# Fitting a nanobody to a polyketide cyclase/dehydrase

How does a protein hold on to a surface that is part oil and part charge? Hydrophobic side chains gain from being covered, while charged ones give up water reluctantly and need partners in return. Our site, on a Corynebacterium polyketide cyclase/dehydrase, has both.

Here is the target: MSFKTENSAAVTIHAGERAILGVVTDLERLPSWNPAFSFVSPPRADGSHALTVQKVLNGTIVAAASETSTGHVVDFEIDIPGLREHSSFLLESQLDGTTRVTHRIRQAGTLSAVIGQREAALVPGKRLARLARFLETES

And here is our starting nanobody: QWQLVESGGGLVQAGGSLRLSCTASGFTFIDYIMGWYRQTAGNEREWVAFINGDGITAYADSVKGRFTISRDNAKNTVYLQMNSLKPEDTAVYYCAAFSVALGEYSWGQGTPVTVSS

All the structures and binding effects we discuss come from computational prediction, with none measured at the bench. Each candidate is made from the best design so far, which we call the parent. Residues are numbered sequentially along each chain, without an antibody numbering scheme.

## Valine 100 to glutamate, alanine 101 to glycine

With these two swaps in the binder's CDR3 loop, the predicted interface is likely worse than the parent's. In the parent, Val100 rests against the target's Ile115, and the Ala101 backbone hydrogen bonds to its Lys126. The candidate cannot be placed reliably. A charge beside a hydrophobic residue could be responsible, as could a floppier backbone.

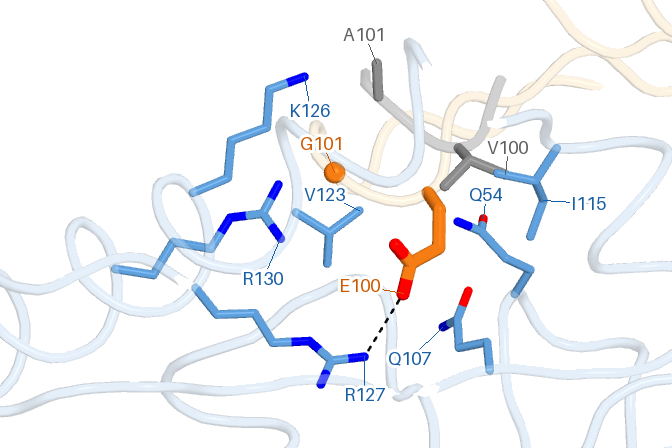
Valine 100 to glutamate and alanine 101 to glycine, with old side chains gray, new ones orange, and target residues including Ile115 and Lys126 blue. Throughout, dashed lines are the polar contacts of just the one model drawn; the text counts only contacts that most of the models share.

## Glycine 103 to aspartate

On changing glycine 103 to aspartate, the complex is predicted to form more readily. Glycine only grazes the target's Gln54, whereas aspartate reaches its Arg130 and makes a salt bridge, a plausible source of the gain. The binder's Trp47, Ile56 and Ala101 also pick up contacts with target Leu57, Ala113 and Glu119, respectively. This becomes the parent.

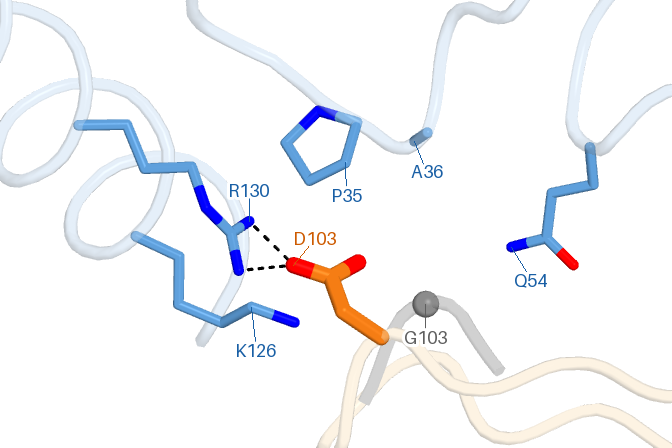
Glycine 103 to aspartate, with target Gln54, Lys126 and Arg130.

## Phenylalanine 50 to isoleucine, phenylalanine 98 to methionine, tyrosine 105 to arginine

If the binder takes these three swaps, we expect its complex to form far less readily. The parent's Phe50 covers target Leu57, Leu111 and Val114, while Phe98 and Tyr105 meet target Gln54. No dependable pose emerges without these rings, and we cannot tell which loss matters most.

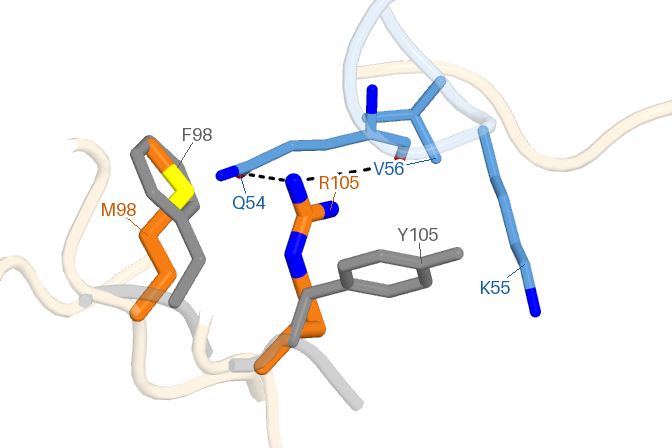
Tyrosine 105 to arginine and phenylalanine 98 to methionine, with target Gln54, Lys55 and Val56.

## Glutamate 104 to glutamine

The glutamate 104 to glutamine candidate is predicted to bind about as tightly as the parent. Glutamate merely brushes the target's Gln54, and glutamine finds no lasting partner, so this charge seems to matter little. We keep the parent.

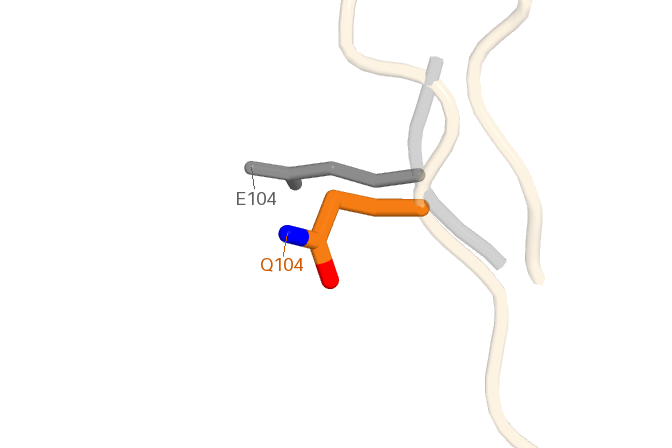
Glutamate 104 to glutamine, with no target residue near enough to draw.

## Alanine 101 to serine

For alanine 101 to serine, the modelled interface is likely on a par with the parent's. Serine keeps the backbone hydrogen bond to target Lys126 but loses the bond and packing with Glu119. A small polar side chain appears tolerable, though alanine stays.

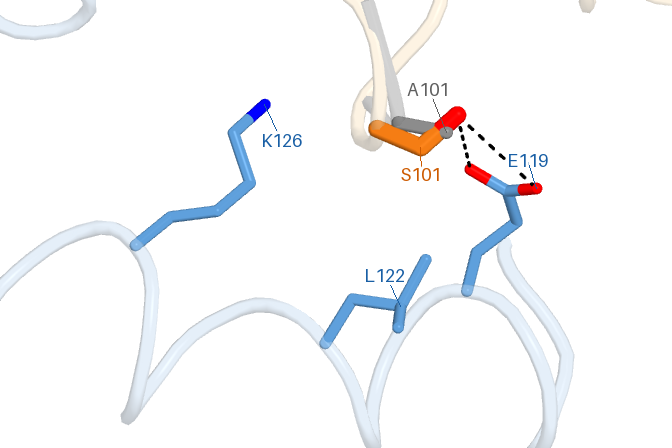
Alanine 101 to serine, with target Glu119, Leu122 and Lys126.

## Valine 100 to isoleucine, glutamate 104 to leucine

After these two swaps, the modelled complex forms more readily. Ile100 keeps valine's packing on target Ile115 and Glu119 and extends it to Val123 and Lys126, while its backbone hydrogen bond moves from Lys126 to Glu119. Leu104 has no consistent contact. The extra carbon at 100 may fill space better, but the swaps are not tested separately. Both carry forward.

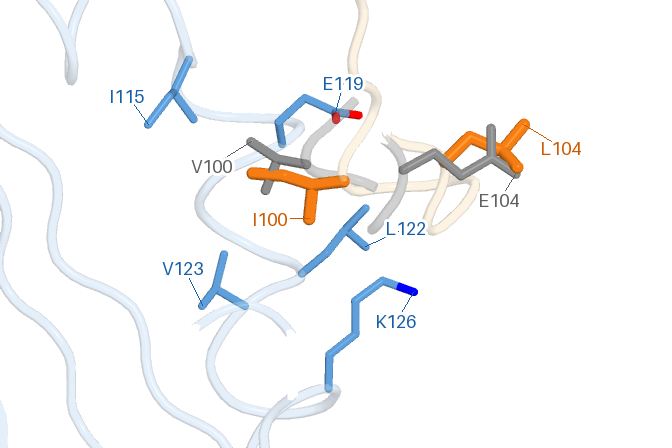
Valine 100 to isoleucine and glutamate 104 to leucine, with target Ile115, Glu119, Val123 and Lys126.

## Phenylalanine 98 to isoleucine, leucine 102 to lysine, tyrosine 105 to phenylalanine

If we make these three swaps, the complex is expected to form more readily. Positions 98 and 102 have no stable target contact before or after, and Phe105 lies against the target's Gln54 just as tyrosine does. The contacts leave this gain unexplained. All three swaps enter the parent.

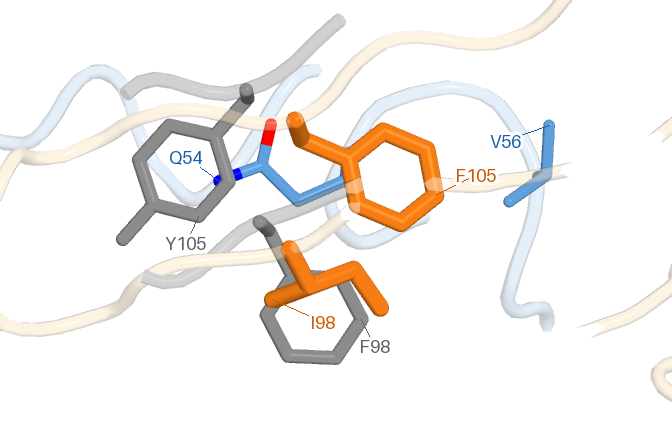
Tyrosine 105 to phenylalanine and phenylalanine 98 to isoleucine, with target Gln54 and Val56.

## Alanine 101 to glycine, lysine 102 to aspartate

This candidate is predicted to bind far less tightly than the parent. Asp102 gains a salt bridge to target Lys126, but position 101 trades its backbone hydrogen bonds with target Glu119 and Lys126 for one with Arg130. The loop seems to sit differently, perhaps at a cost the new bridge cannot repay.

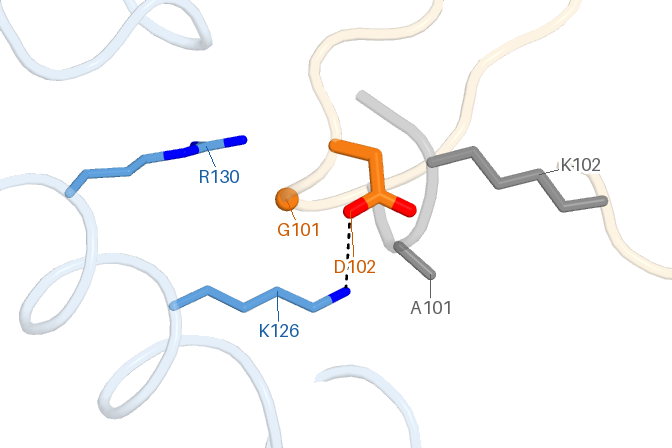
Alanine 101 to glycine and lysine 102 to aspartate, with the old binder laid onto the new pose beside target Lys126 and Arg130.

## Isoleucine 51 to tyrosine, alanine 101 to glutamate

The computed interface for this pair is likely worse than the parent's. Position 51 loses a faint touch on target Val114. Glu101 keeps both backbone bonds, bridges to target Arg118 and meets Leu122, but it also brings negative charge close to Glu119. Meanwhile, the binder's Ile100 leaves target Ile115. Repulsion and lost packing may outweigh the gains, though tyrosine could contribute.

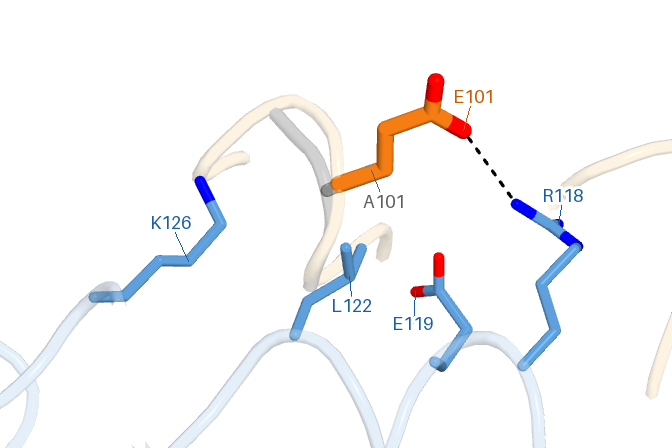
Alanine 101 to glutamate, with target Arg118, Glu119, Leu122 and Lys126.

## Alanine 58 to glutamate, isoleucine 100 to methionine

With these swaps, the predicted complex forms far less readily. Position 58, in CDR2, exchanges target Leu111 for Val114, and Met100 loses target Val123. The binder's Trp47 and Ile56 also lose contacts, although its Glu44 gains a hydrogen bond to target Asn58. Either a charge against the hydrophobic helix or methionine's flexibility could be costly.

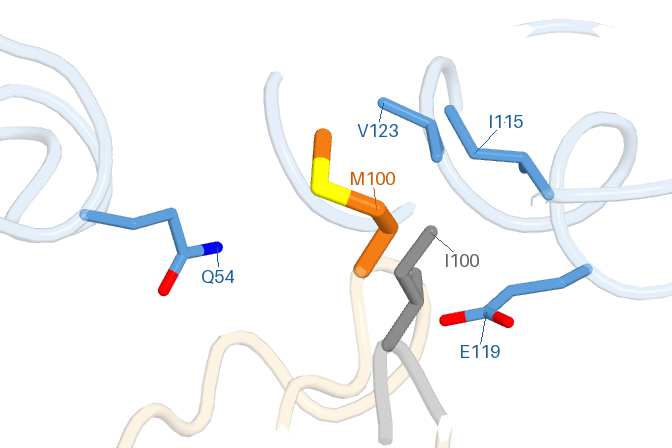
Isoleucine 100 to methionine, with target Ile115, Glu119 and Val123.

## Alanine 101 to valine

If we change alanine 101 to valine, we expect the complex to form less readily. Valine retains the backbone bond to target Lys126 and presses against Glu119, losing the hydrogen bond there. Serine loses that bond too with no apparent penalty, so valine's branched bulk is the likelier problem.

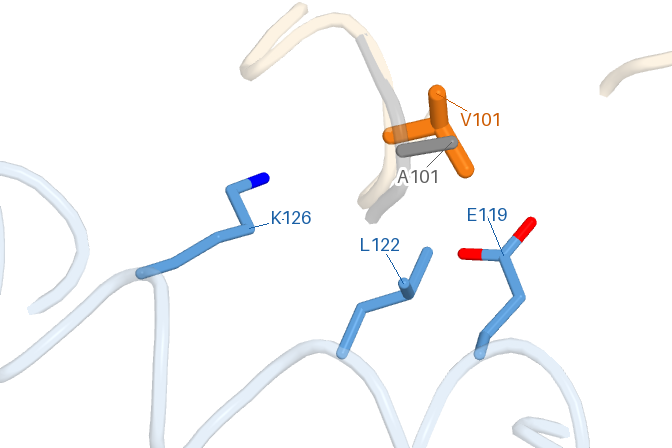
Alanine 101 to valine, with target Glu119, Leu122 and Lys126.

## Isoleucine 51 to phenylalanine, asparagine 52 to tyrosine

This CDR2 candidate is modelled as binding far less tightly than the parent. Ile51 hardly reaches the target, but Asn52 sits against the target's Val114 and hydrogen bonds to its backbone. The candidate has no trustworthy pose. Two large rings may crowd the helix or sacrifice that short polar link.

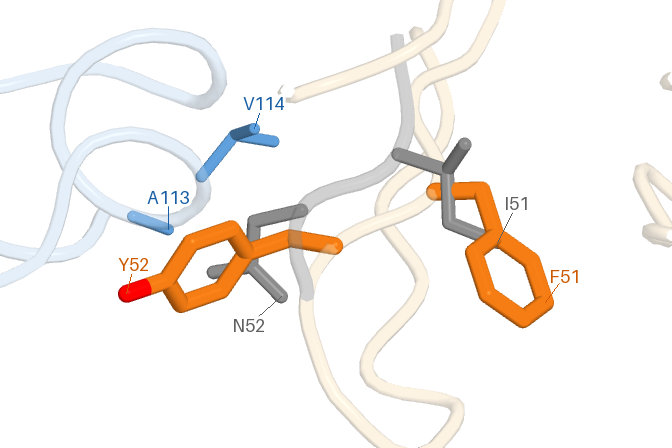
Asparagine 52 to tyrosine and isoleucine 51 to phenylalanine, with target Ala113 and Val114.

## Isoleucine 33 to tyrosine

For isoleucine 33 to tyrosine, in CDR1, the predicted interface is likely poorer than the parent's. Isoleucine spans target Val114 and Ile115, while tyrosine meets only Val114. The binder's Trp47 also loses its hydrogen bond to target Pro81 and its packing on Leu111. A compact aliphatic side chain apparently fits this helix better.

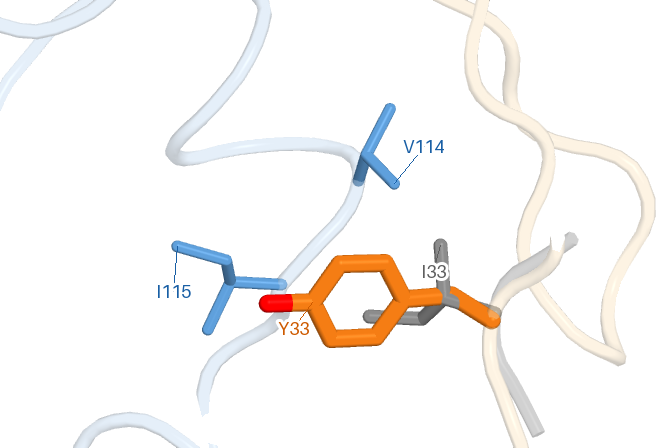
Isoleucine 33 to tyrosine, with target Val114 and Ile115.

## Alanine 101 to leucine, aspartate 103 to tryptophan

Following these swaps, the computed complex forms far less readily. In the parent, Asp103 now bridges to both Lys126 and Arg130 on the target. Tryptophan cannot supply that charge, and leucine adds bulk where the binder's backbone approaches the helix. Both may hurt, but we have no reliable pose to inspect.

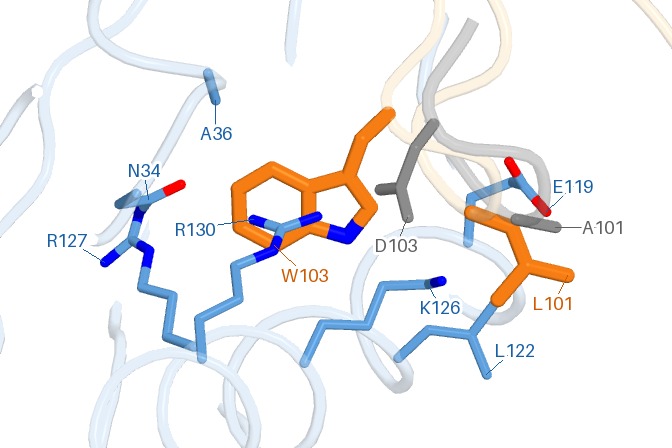
Aspartate 103 to tryptophan and alanine 101 to leucine, laid onto the parent's pose beside target Glu119, Lys126 and Arg130.

## Isoleucine 100 to tryptophan

If we take isoleucine 100 to tryptophan, the complex is predicted to form less readily. The ring keeps target Ile115 and reaches Val53, Gln54 and Leu57, but gives up packing on Glu119 and Val123. The binder's Trp47 again loses its Pro81 bond and Leu111 contact. Despite its new neighbours, the larger side chain may shift the whole binder unfavorably.

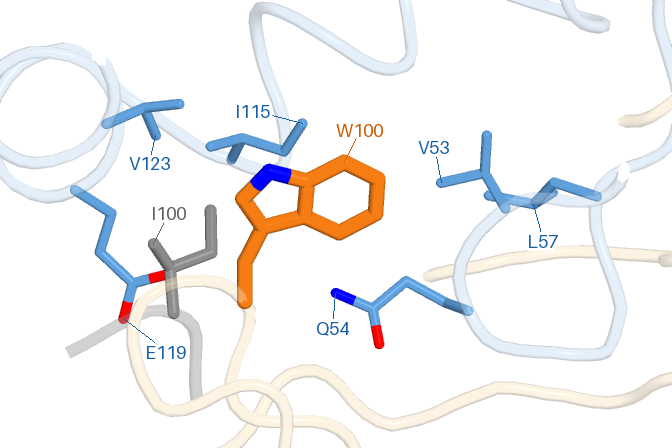
Isoleucine 100 to tryptophan, with target Val53, Gln54, Leu57, Ile115 and Val123.

## Phenylalanine 50 to isoleucine, phenylalanine 105 to glutamine

We expect this candidate to bind far less tightly than the parent. Ile50 packs against target Leu111 and Val114, which Phe50 now only skims. However, Gln105 keeps little of the ring's contact with target Gln54, and the binder's Trp47 loses its Pro81 bond and Leu111 contact. Either ring might help seat the binder.

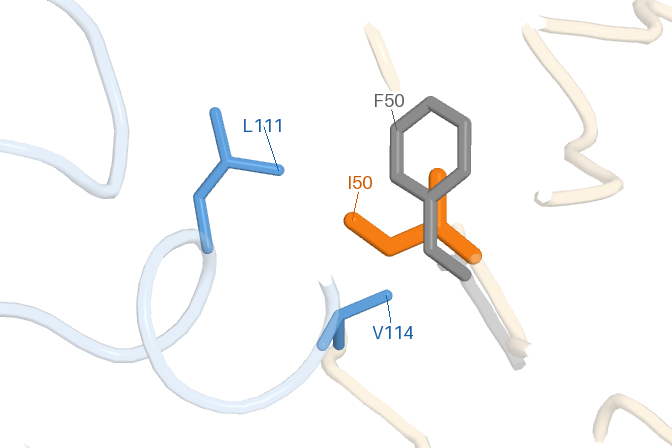
Phenylalanine 50 to isoleucine, with target Leu111 and Val114.

## Phenylalanine 50 to isoleucine, aspartate 103 to isoleucine

The modelled interface for this pair is likely far worse than the parent's, and no convincing pose appears. Ile103 cannot replace the salt bridges to target Lys126 and Arg130. Still, every candidate carrying Ile50 fares much worse than its parent, so we cannot blame the lost charge alone.

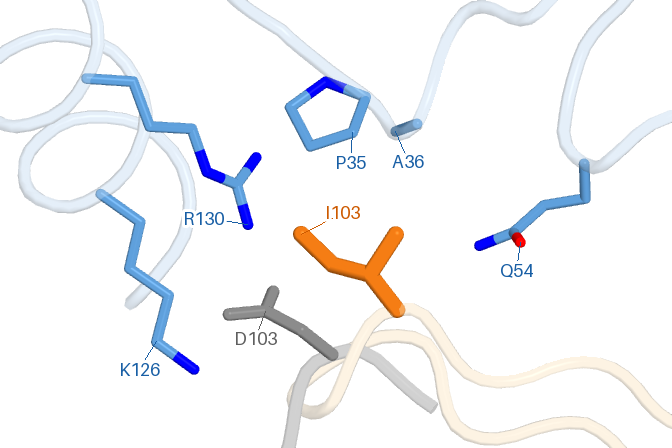
Aspartate 103 to isoleucine, with target Gln54, Lys126 and Arg130.

## The swaps carried forward

Our best design combines phenylalanine 98 to isoleucine, valine 100 to isoleucine, leucine 102 to lysine, glycine 103 to aspartate, glutamate 104 to leucine and tyrosine 105 to phenylalanine, all in CDR3. It is predicted to be far better than the start, with moderate confidence in its interface.

Here is its sequence: QWQLVESGGGLVQAGGSLRLSCTASGFTFIDYIMGWYRQTAGNEREWVAFINGDGITAYADSVKGRFTISRDNAKNTVYLQMNSLKPEDTAVYYCAAISIAKDLFSWGQGTPVTVSS

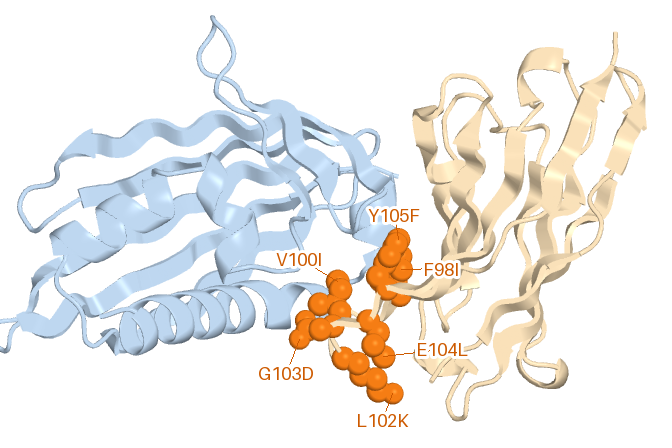
The final complex, with the target pale blue, the binder pale orange, and side chains that differ from the start as orange spheres.

So what does this target want? Against its hydrophobic helical surface, the predictions favor isoleucine at binder positions 33 and 100 over large aromatics. The binder's Asn52 bonds to the backbone of target Val114, with Ile56 and Ala58 packing alongside. Framework residues Tyr37, Trp47 and Trp107 cover the target's strand around Val56 and Leu57.

On the charged side, the predictions favor aspartate at binder position 103, facing target Lys126 and Arg130, and a small alanine or serine at 101, whose backbone bonds to that lysine. They also lean toward keeping rings at binder positions 50 and 105, although these are only ever removed alongside other swaps. Position 104 seems permissive.

The predictions discourage bulk at binder position 101 and, less certainly because the swaps come in pairs, glycine there, a ring at 52, or glutamate at 58, 100 or 101. In these models, a new contact pays off most reliably when the surrounding packing survives.